Editing a minibinder against shikimate kinase

Our target is shikimate kinase from Flavobacteriales: MNHKILHLNDRHIFLIGMMGSGKTTIGQLLAKKIMLPFIDTDALIEHSEGLSIQEIFSTKGEEYFRSLEVKCLENILNSKSGQIVACGGGLPIIAGVMEQMKRAGIVVFLASDPELAYNRIQAKSNRPLLGQIESFSQLYNSRFQTYKNANITCVANGTPDEVVLLVLNALTQFEF

We start from this 78-residue minibinder: SKFMSEDFLLELLFLLIEEPDSFEELIEWVEEMIKRSKEVGNKPAEKFWKKFYEKSKDLSDIDEAFDALFDLIMEYAQ

Predicted starting complex, target first:
Amino acid sequence: MNHKILHLNDRHIFLIGMMGSGKTTIGQLLAKKIMLPFIDTDALIEHSEGLSIQEIFSTKGEEYFRSLEVKCLENILNSKSGQIVACGGGLPIIAGVMEQMKRAGIVVFLASDPELAYNRIQAKSNRPLLGQIESFSQLYNSRFQTYKNANITCVANGTPDEVVLLVLNALTQFEF
Amino acid sequence: SKFMSEDFLLELLFLLIEEPDSFEELIEWVEEMIKRSKEVGNKPAEKFWKKFYEKSKDLSDIDEAFDALFDLIMEYAQ
């Protein structure tokens, strides 16, 4: 059952969730397993702009960055071939984007415990940032109501391989 | 008018937490952001980062710097 190739009929698979939820890692593994191309929207924006996401945020601002995200998504939606798309955390929050993604494919929310996701971010730094967990939870909570409108929610607490199998099983069970 | 929402600025905060390993690296990065904001003509961004830079002059601890950045974000959210 979980070894079967999905018949997506040129539909995309969009992975959404907070930073630290494993979207890129899970997306890359899933793409290898089902032999579809992998796209990361933040990586595409960095490539087209020649700047890091942080630099774009910091110097050009939110309206400019959201316009790049919308343009990036429009290019993906115009493709006739299904792709695995890791979405920047703010992309689904833009008005109308969740509906656009659902029309073009299957939206999968990788739901991590906010504390676990924060600990993954903190593990990348060389210092404890305990005072910032409240701010992270605030951001998570503000976005969660949108993320839960995904077609599929997968609890992303296990190993990457375990989570990929959960996502694959959910995709094979999904009916349009 | 605001150049970024609170949500966007909080996302930026958490992206920055992953990158600089030291207070010195963070301040060097902020200096570059001031320069880049001038080059692209984004006056609100230039003003924001200059204000953070001035707040950071009396700091030497990266955790204090991130706390100061969070406080500045919350000021701009009002």
């Amino acid at each position: 059952m979980n070894h079967k190739i999905l018949h997506l009929n040129d539909r995309h698979i969009f992975l959404i969730g907070m930073m630290g939820s494993g979207k890129t890692t899970i997306g890359q593994l899933l793409a290898k397993k089902i032999m579809l191309p992998f796209i990361d929207t933040d990586a595409l924006i960095e490539h087209s702009e020649g700047l890091s996401i942080q630099e774009i945020f910091s110097t050009k601002g939110e309206e400019y960055f959201r316009s790049l995200e919308v343009k990036c998504l429009e290019n993906i939606l115009n493709s006739k071939s299904g792709q695995i798309v890791a979405c920047g955390g703010g992309l689904p929050i833009i008005a109308g984007v969740m509906e656009q993604m659902k029309r073009a494919g299957i939206v999968v929310f990788l739901a991590s415990d906010p504390e676990l996701a924060y600990n993954r971010i903190q593990a990348k730094s060389n210092r404890p940032l305990l005072g910032q967990i409240e701010s992270f939870s605030q951001l998570y909570n503000s976005r969660f109501q949108t993320y839960k409108n995904a077609n599929i929610t997968c609890v992303a607490n296990g190993t990457p391989d375990e989570v990929v199998l959960l996502v694959l099983n959910a995709l094979t069970q999904f009916e349009f | 008018s605001k150049f970024m929402s609170e949500d966007f600025l909080l996302e930026l905060l958490f992206l920055l937490i992953e990158e600089p390993d030291s207070f010195e690296e963070l301040i060097e990065w902020v200096e570059e952001m001031i320069k880049r904001s001038k080059e692209v003509g984004n006056k609100p961004a230039e003003k924001f980062w200059k204000k953070f830079y001035e707040k950071s002059k009396d700091l030497s601890d990266i955790d204090e710097a991130f706390d100061a950045l969070f406080d500045l974000i919350m000021e701009y959210a009002q």

Let's look at the site. The binder's first helix lays Phe8, Leu12 and Leu15 around target Phe57, and Phe14 among target Met19, Tyr118 and Phe136, while its Glu11 forms salt bridges with target Arg66 and Arg143. The binder's opening loop hydrogen-bonds to target Glu62, its second and third helices meet target Ser58 and Thr59, and its fourth reaches target Arg127.

The structures and effects on binding that I describe all come from computational prediction, with no laboratory measurement behind them. Each trial edits the best binder so far, which I call the working design.

1. Introducing Glu6→Lys is predicted to raise binding. The glutamate only grazes target Gln138, and the lysine has no steady partner. Elsewhere, binder Phe14 gains target Ile121, while binder Asp7 loses its salt bridge to target Arg143. These contacts don't readily explain the gain. We carry Lys6 forward.

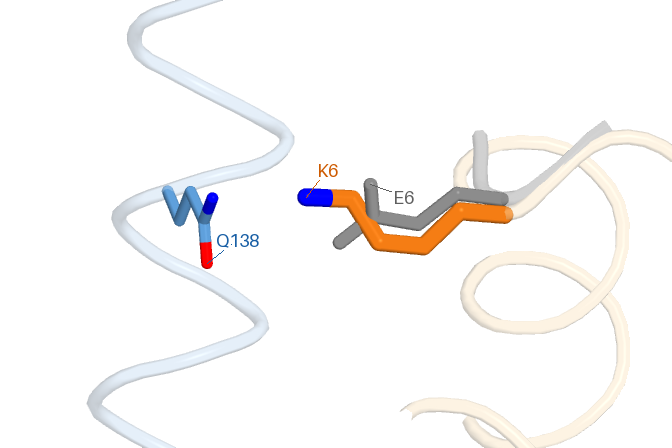
Glu6→Lys beside target Gln138, with the old side chain gray, the new one orange and the target blue. Each close-up shows one of several predicted models, with close polar atoms joined by dashes; some don't hold up in repeat predictions, and the text doesn't count them.

2. Together, Met4→Tyr, Ser5→Leu and Trp49→Asn are predicted to be highly detrimental. In the working design, Met4 rests on target Phe57, Ser5 hydrogen-bonds to target Glu62, and Trp49 to the backbone of target Ser58. The variant can't be placed reliably. Losing the serine hydroxyl and the indole may matter, but we can't separate the edits, and we keep none.

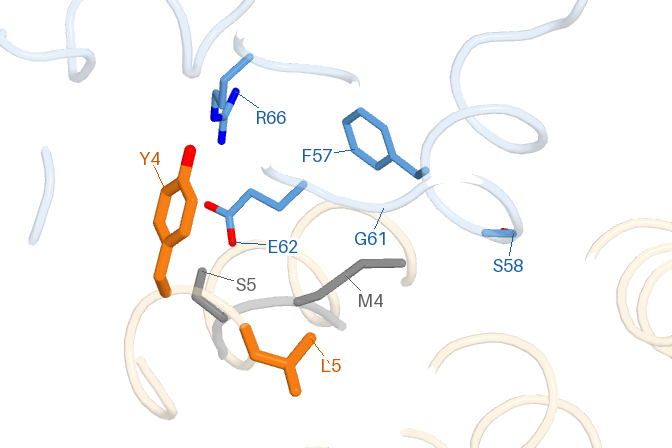
Met4→Tyr and Ser5→Leu, overlaid on the earlier pose near target Phe57 and Glu62.

3. If we apply Glu11→Phe, Leu15→Ile and Leu16→Ile, predicted binding drops sharply. Phenylalanine can't replace the glutamate's salt bridges to target Arg66 and Arg143, and isoleucine, branching nearer the backbone, may fit less well against target Gln54. With no trustworthy pose, that remains inference. The working design stands.

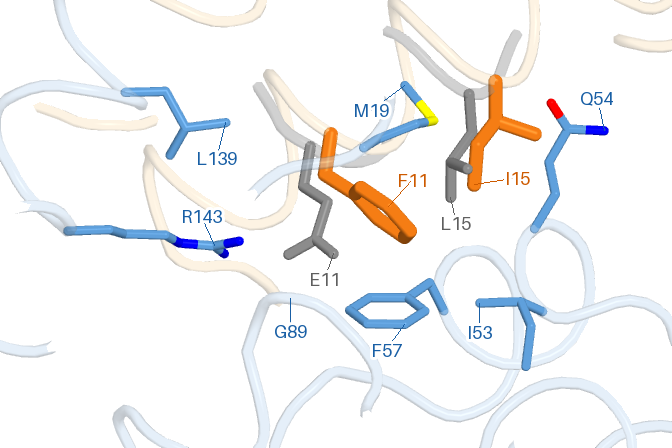
Glu11→Phe and Leu15→Ile with target Met19, Gln54, Phe57 and Arg143.

4. For Glu18→Tyr, predicted affinity declines from the working design. The glutamate leans on target Ile121, and the tyrosine adds target Lys124 and Ser125. But binder Phe14 loses target Ile121, so perhaps the new ring gains its contacts at a neighbour's expense. We keep Glu18.

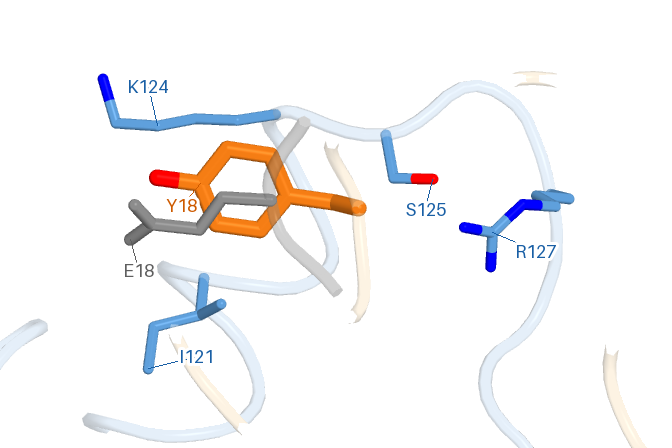
Glu18→Tyr with target Ile121, Lys124 and Ser125.

5. Introducing Asp7→Lys, Phe14→Trp and Arg36→Gly is expected to lower binding greatly. The lysine loosens contact with target Leu139, the tryptophan lacks phenylalanine's contacts with target Ser135 and Leu139, and the glycine hardly reaches target Thr59. Positive charge near target Arg143, an oversized ring or a more flexible helix could each contribute. We discard all three.

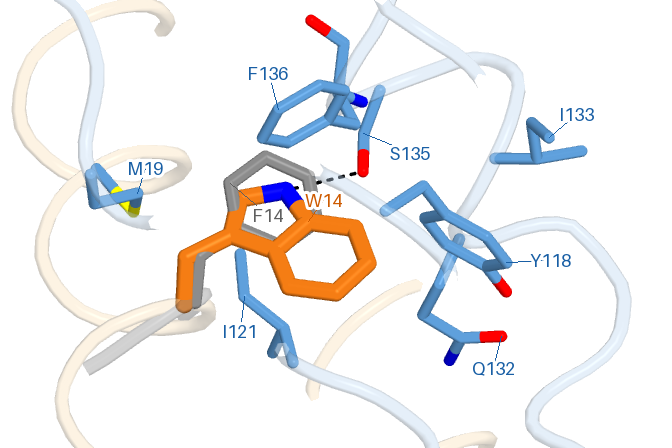
Phe14→Trp among target Met19, Tyr118, Ile121 and Phe136.

6. For predicted binding, Trp29→Phe is detrimental. The tryptophan spans target Gln54 and Ser58, whereas phenylalanine reaches only Gln54. This edit comes alone, which suggests that the larger ring's reach is useful. Trp29 stays.

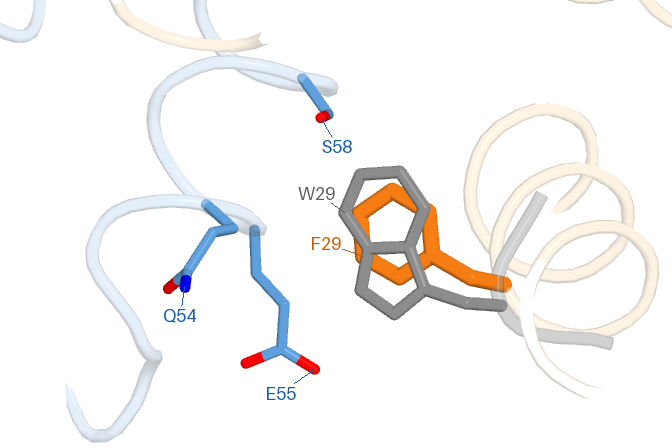
Trp29→Phe with target Gln54, Glu55 and Ser58.

7. If we make Phe3→Tyr, Phe8→Val and Ser37→Tyr, computed binding falls steeply, and no dependable pose emerges. Valine probably can't fill the phenylalanine's place among target Phe57, Gly61, Glu62, Phe65 and Arg66. The tyrosines might also disturb the backbone bond to target Glu62 or crowd target Thr59. We set these aside.

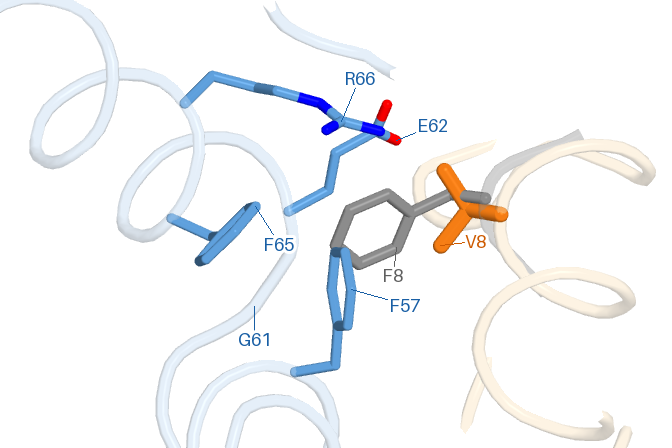
Phe8→Val with target Phe57, Phe65 and Arg66.

8. With Lys6→Met, Leu12→Phe and Glu18→Asp, modelled affinity falls below the working design's. The methionine brushes target Gln138, the phenylalanine adds target Ser58, and the shorter acid trades target Ile121 for Lys124. Meanwhile, binder Phe14 and Leu15 lose target Ile121 and Met19, respectively. That lost packing may outweigh the polar contacts gained elsewhere. Nothing carries forward.

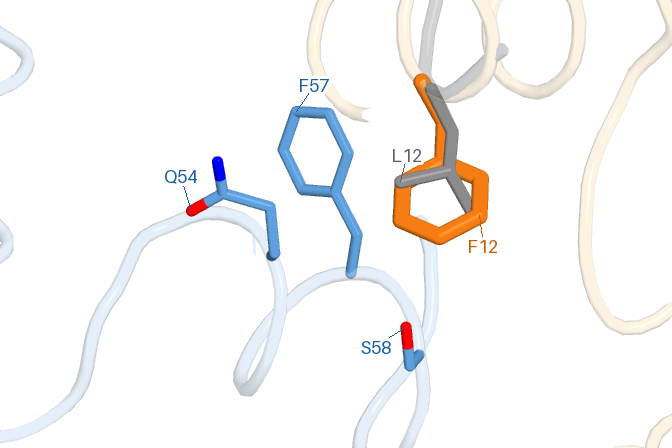
Leu12→Phe with target Gln54, Phe57 and Ser58.

9. Introducing Ser5→Phe, Asp21→Ala and Arg36→Leu lowers predicted binding by a wide margin. We remove a hydroxyl that bonds to target Glu62, an acid paired with target Lys124, and an arginine lying against target Thr59. The lost polar partners may be the cause, but the new pose is too uncertain to say. The working design is unchanged.

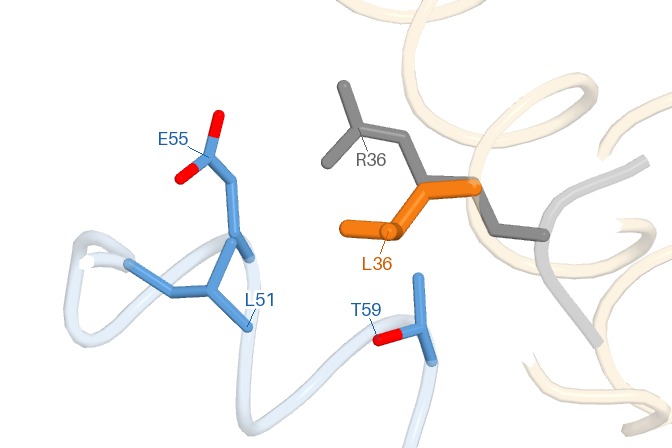
Arg36→Leu with target Leu51, Glu55 and Thr59.

10. As a set, Ile17→Met, Glu19→Lys and Glu32→Lys are predicted to be beneficial. Binder Lys19 settles against target Gln54, which the glutamate only skimmed, and binder Lys32 approaches target Glu55, plausibly a better charge match. The methionine makes lighter contacts than isoleucine made with target Gln122, Leu129 and Gln132. We can't credit any one edit, and all three enter the working design.

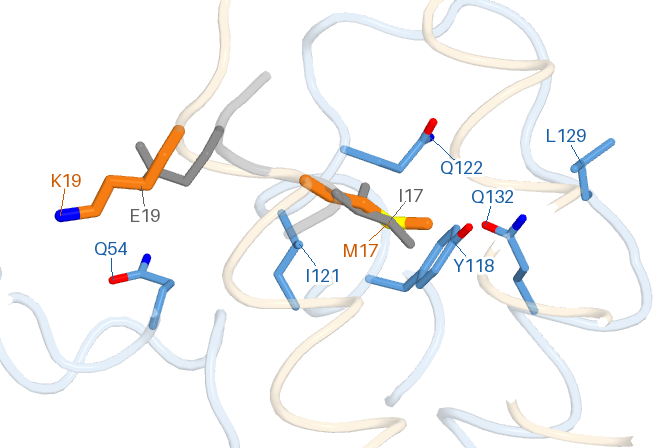
Ile17→Met and Glu19→Lys with target Gln54, Gln122, Leu129 and Gln132.

11. If Leu10→Asn, Lys19→Gln and Trp29→Arg are applied, binding is expected to go down a long way. The old side chains lie against target Ser135, Gln54 and Ser58, and the new ones can't be located with confidence. Exchanging leucine and tryptophan for polar residues plausibly costs packing. We leave these behind.

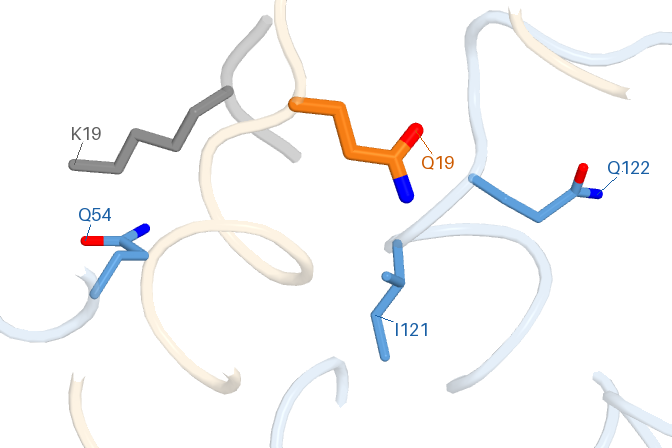
Lys19→Gln, overlaid on the earlier pose with target Gln54, Ile121 and Gln122.

12. For Glu18→Tyr, now on the updated working design, predicted affinity declines. The ring keeps target Ile121 and adds target Lys124, but binder Phe14 again loses that isoleucine, and binder Asp21 loses its salt bridge to that lysine. Competition with neighbours would fit both tyrosine trials. Glu18 remains.

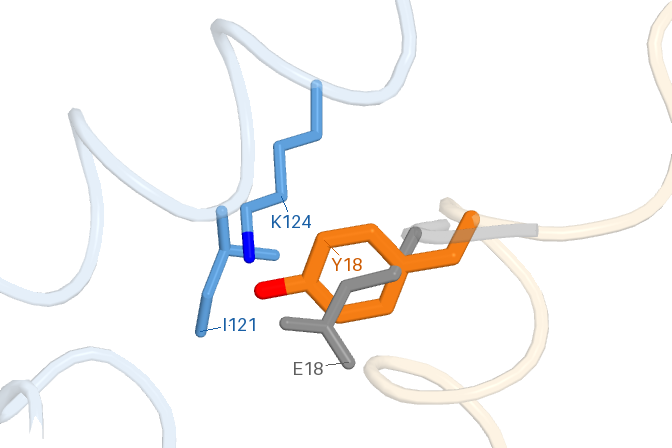
Glu18→Tyr with target Ile121 and Lys124.

13. Introducing Arg36→Ile is predicted to lower binding. In this working design the arginine forms a salt bridge with target Glu55, while isoleucine instead sits against target Thr59. Binder Phe14 also loses target Ile121. The new packing seems not to repay these losses, so we retain Arg36.

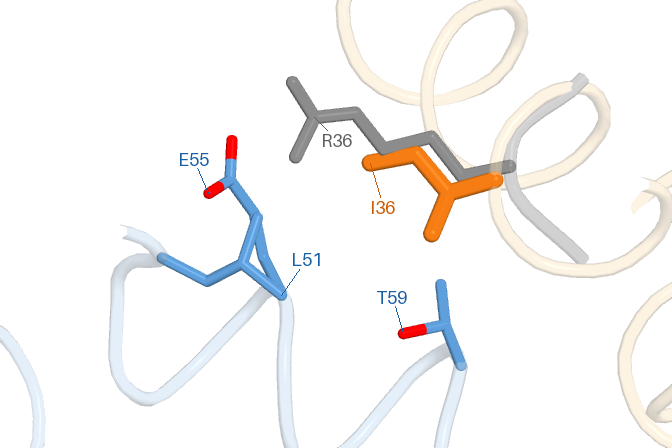
Arg36→Ile with target Leu51, Glu55 and Thr59.

14. For modelled binding, Ser37→Thr is beneficial. Serine scarcely reaches target Ser58 and Thr59, whereas threonine nestles against Thr59. Its extra methyl group probably fills a small gap while preserving the hydroxyl. Thr37 joins the working design.

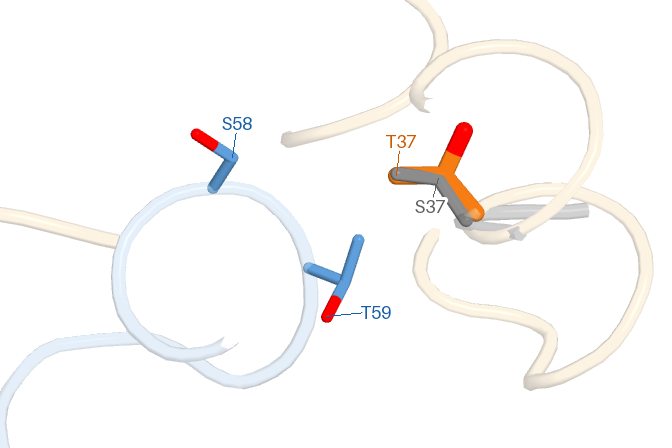
Ser37→Thr with target Ser58 and Thr59.

15. If we apply Phe3→Tyr, Asp63→Ala and Glu64→Leu, predicted binding goes down. The tyrosine gains hydrogen bonds to the backbone of target Phe57 and Gly61, but alanine gives up the aspartate's bonds to target Ser125 and Arg127, which may cost more. Binder position 64 only brushes target Arg127 either way. We keep none of them.

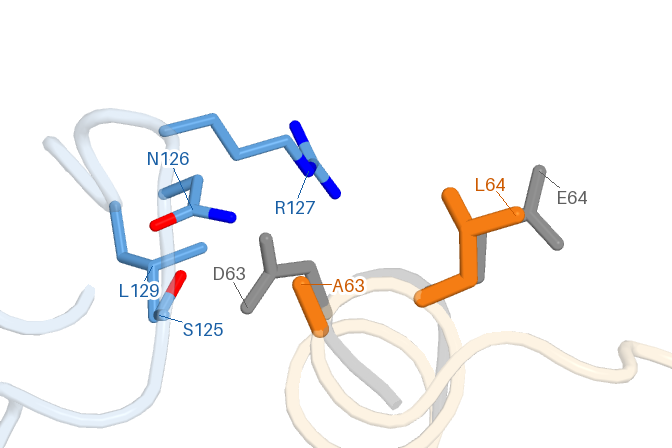
Asp63→Ala and Glu64→Leu with target Ser125 and Arg127.

16. With Leu10→Gln, Pro20→Phe and Lys32→Gln, predicted affinity stays about level. Binder Gln10 replaces packing with a hydrogen bond at target Ser135, binder Phe20 loses proline's faint touch on target Lys124, and binder Gln32 gives up a salt bridge to target Glu55. The effects may cancel, or each may be small. The working design stays as it is.

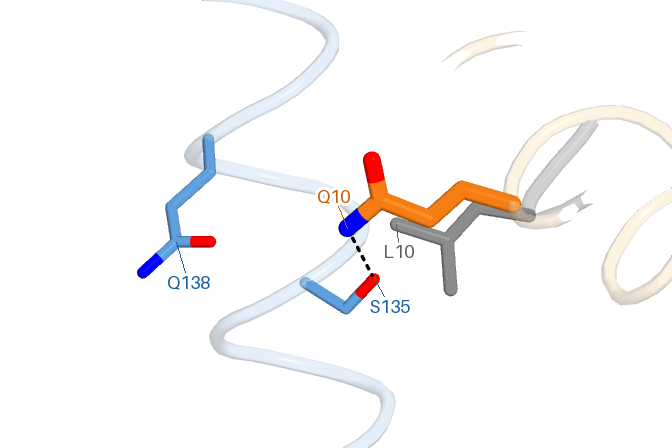
Leu10→Gln with target Ser135 and Gln138.

17. Introducing Phe3→Trp, Met33→Gln and Met74→Leu raises predicted binding. Where phenylalanine made glancing contacts, tryptophan covers target Ser58 and Gly61, and its backbone bonds to that of target Glu62. The glutamine adds a hydrogen bond to target Ser58, while binder position 74 has no steady contact before or after. A closer fit around that serine is plausible, though no edit is isolated. We adopt all three.

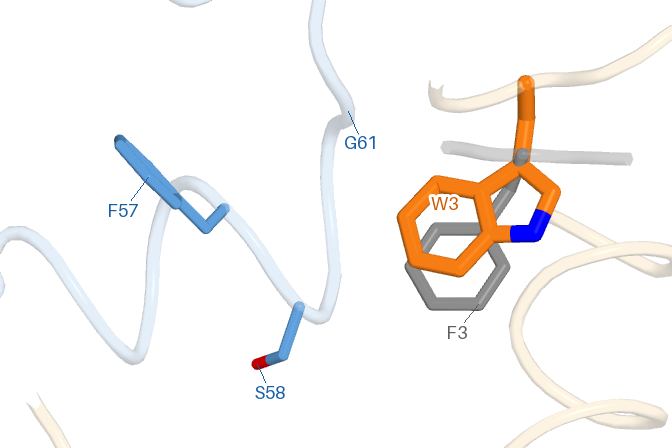
Phe3→Trp with target Phe57, Ser58 and Gly61.

18. Together, Pro20→Phe, Thr37→Ser and Ile62→Val are strongly detrimental to predicted binding. Target Arg127 loses both a backbone hydrogen bond from binder Pro20 and packing from binder Ile62, and the serine loosens contact with target Thr59. Trial 14 suggests that losing threonine accounts for some of the drop. We discard the set.

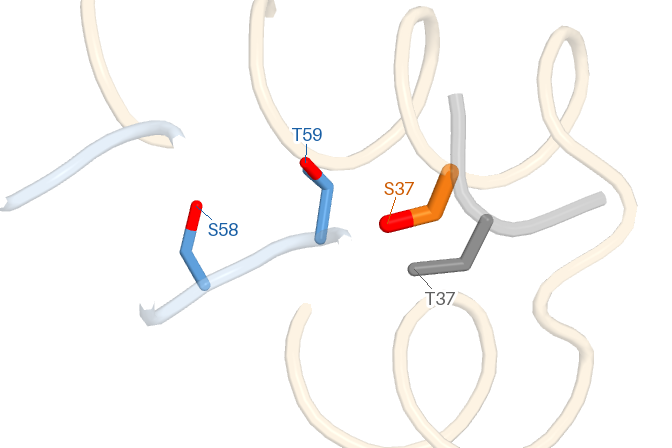
Thr37→Ser with target Ser58 and Thr59.

The best design overall comes from trial 17. It carries Phe3→Trp, Glu6→Lys, Ile17→Met, Glu19→Lys, Glu32→Lys, Met33→Gln, Ser37→Thr and Met74→Leu. Its interface is modelled with confidence, and it is predicted to bind far better than the starting design.

Here is its sequence: SKWMSKDFLLELLFLLMEKPDSFEELIEWVEKQIKRTKEVGNKPAEKFWKKFYEKSKDLSDIDEAFDALFDLILEYAQ

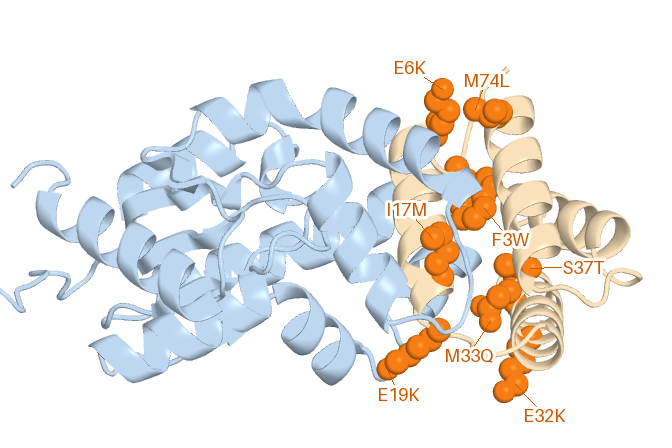
The final complex, with the target pale blue, the binder pale orange and side chains that differ from the start as orange spheres.

So what does this target want? The predictions favor a hydrophobic face on the binder's first helix, with Phe8, Leu12 and Leu15 around target Phe57, and Phe14 against target Met19 and Tyr118. They favor polar partners alongside: an acid at binder position 11 for target Arg66 and Arg143, and a small hydroxyl at binder position 5 for target Glu62. These positions change only in combined edits, so their individual importance is inferred.

Around target Ser58 and Thr59, single edits give clearer evidence: the predictions prefer the binder's broad Trp29 to phenylalanine, its charged Arg36 to isoleucine, and its Thr37 to serine. Binder Trp3, Gln33 and Trp49 complete that patch with packing and hydrogen bonds, while binder Pro20, Ile62 and Asp63 meet target Arg127. At the interface's edge, lysine is favored over glutamate at binder position 6.

The predictions argue against tyrosine at binder position 18 and, less directly, against shrinking binder Phe8, enlarging binder Phe14 or stripping away paired polar groups. They favor new contacts that leave the central packing in place, since touching more of the target doesn't by itself improve predicted binding.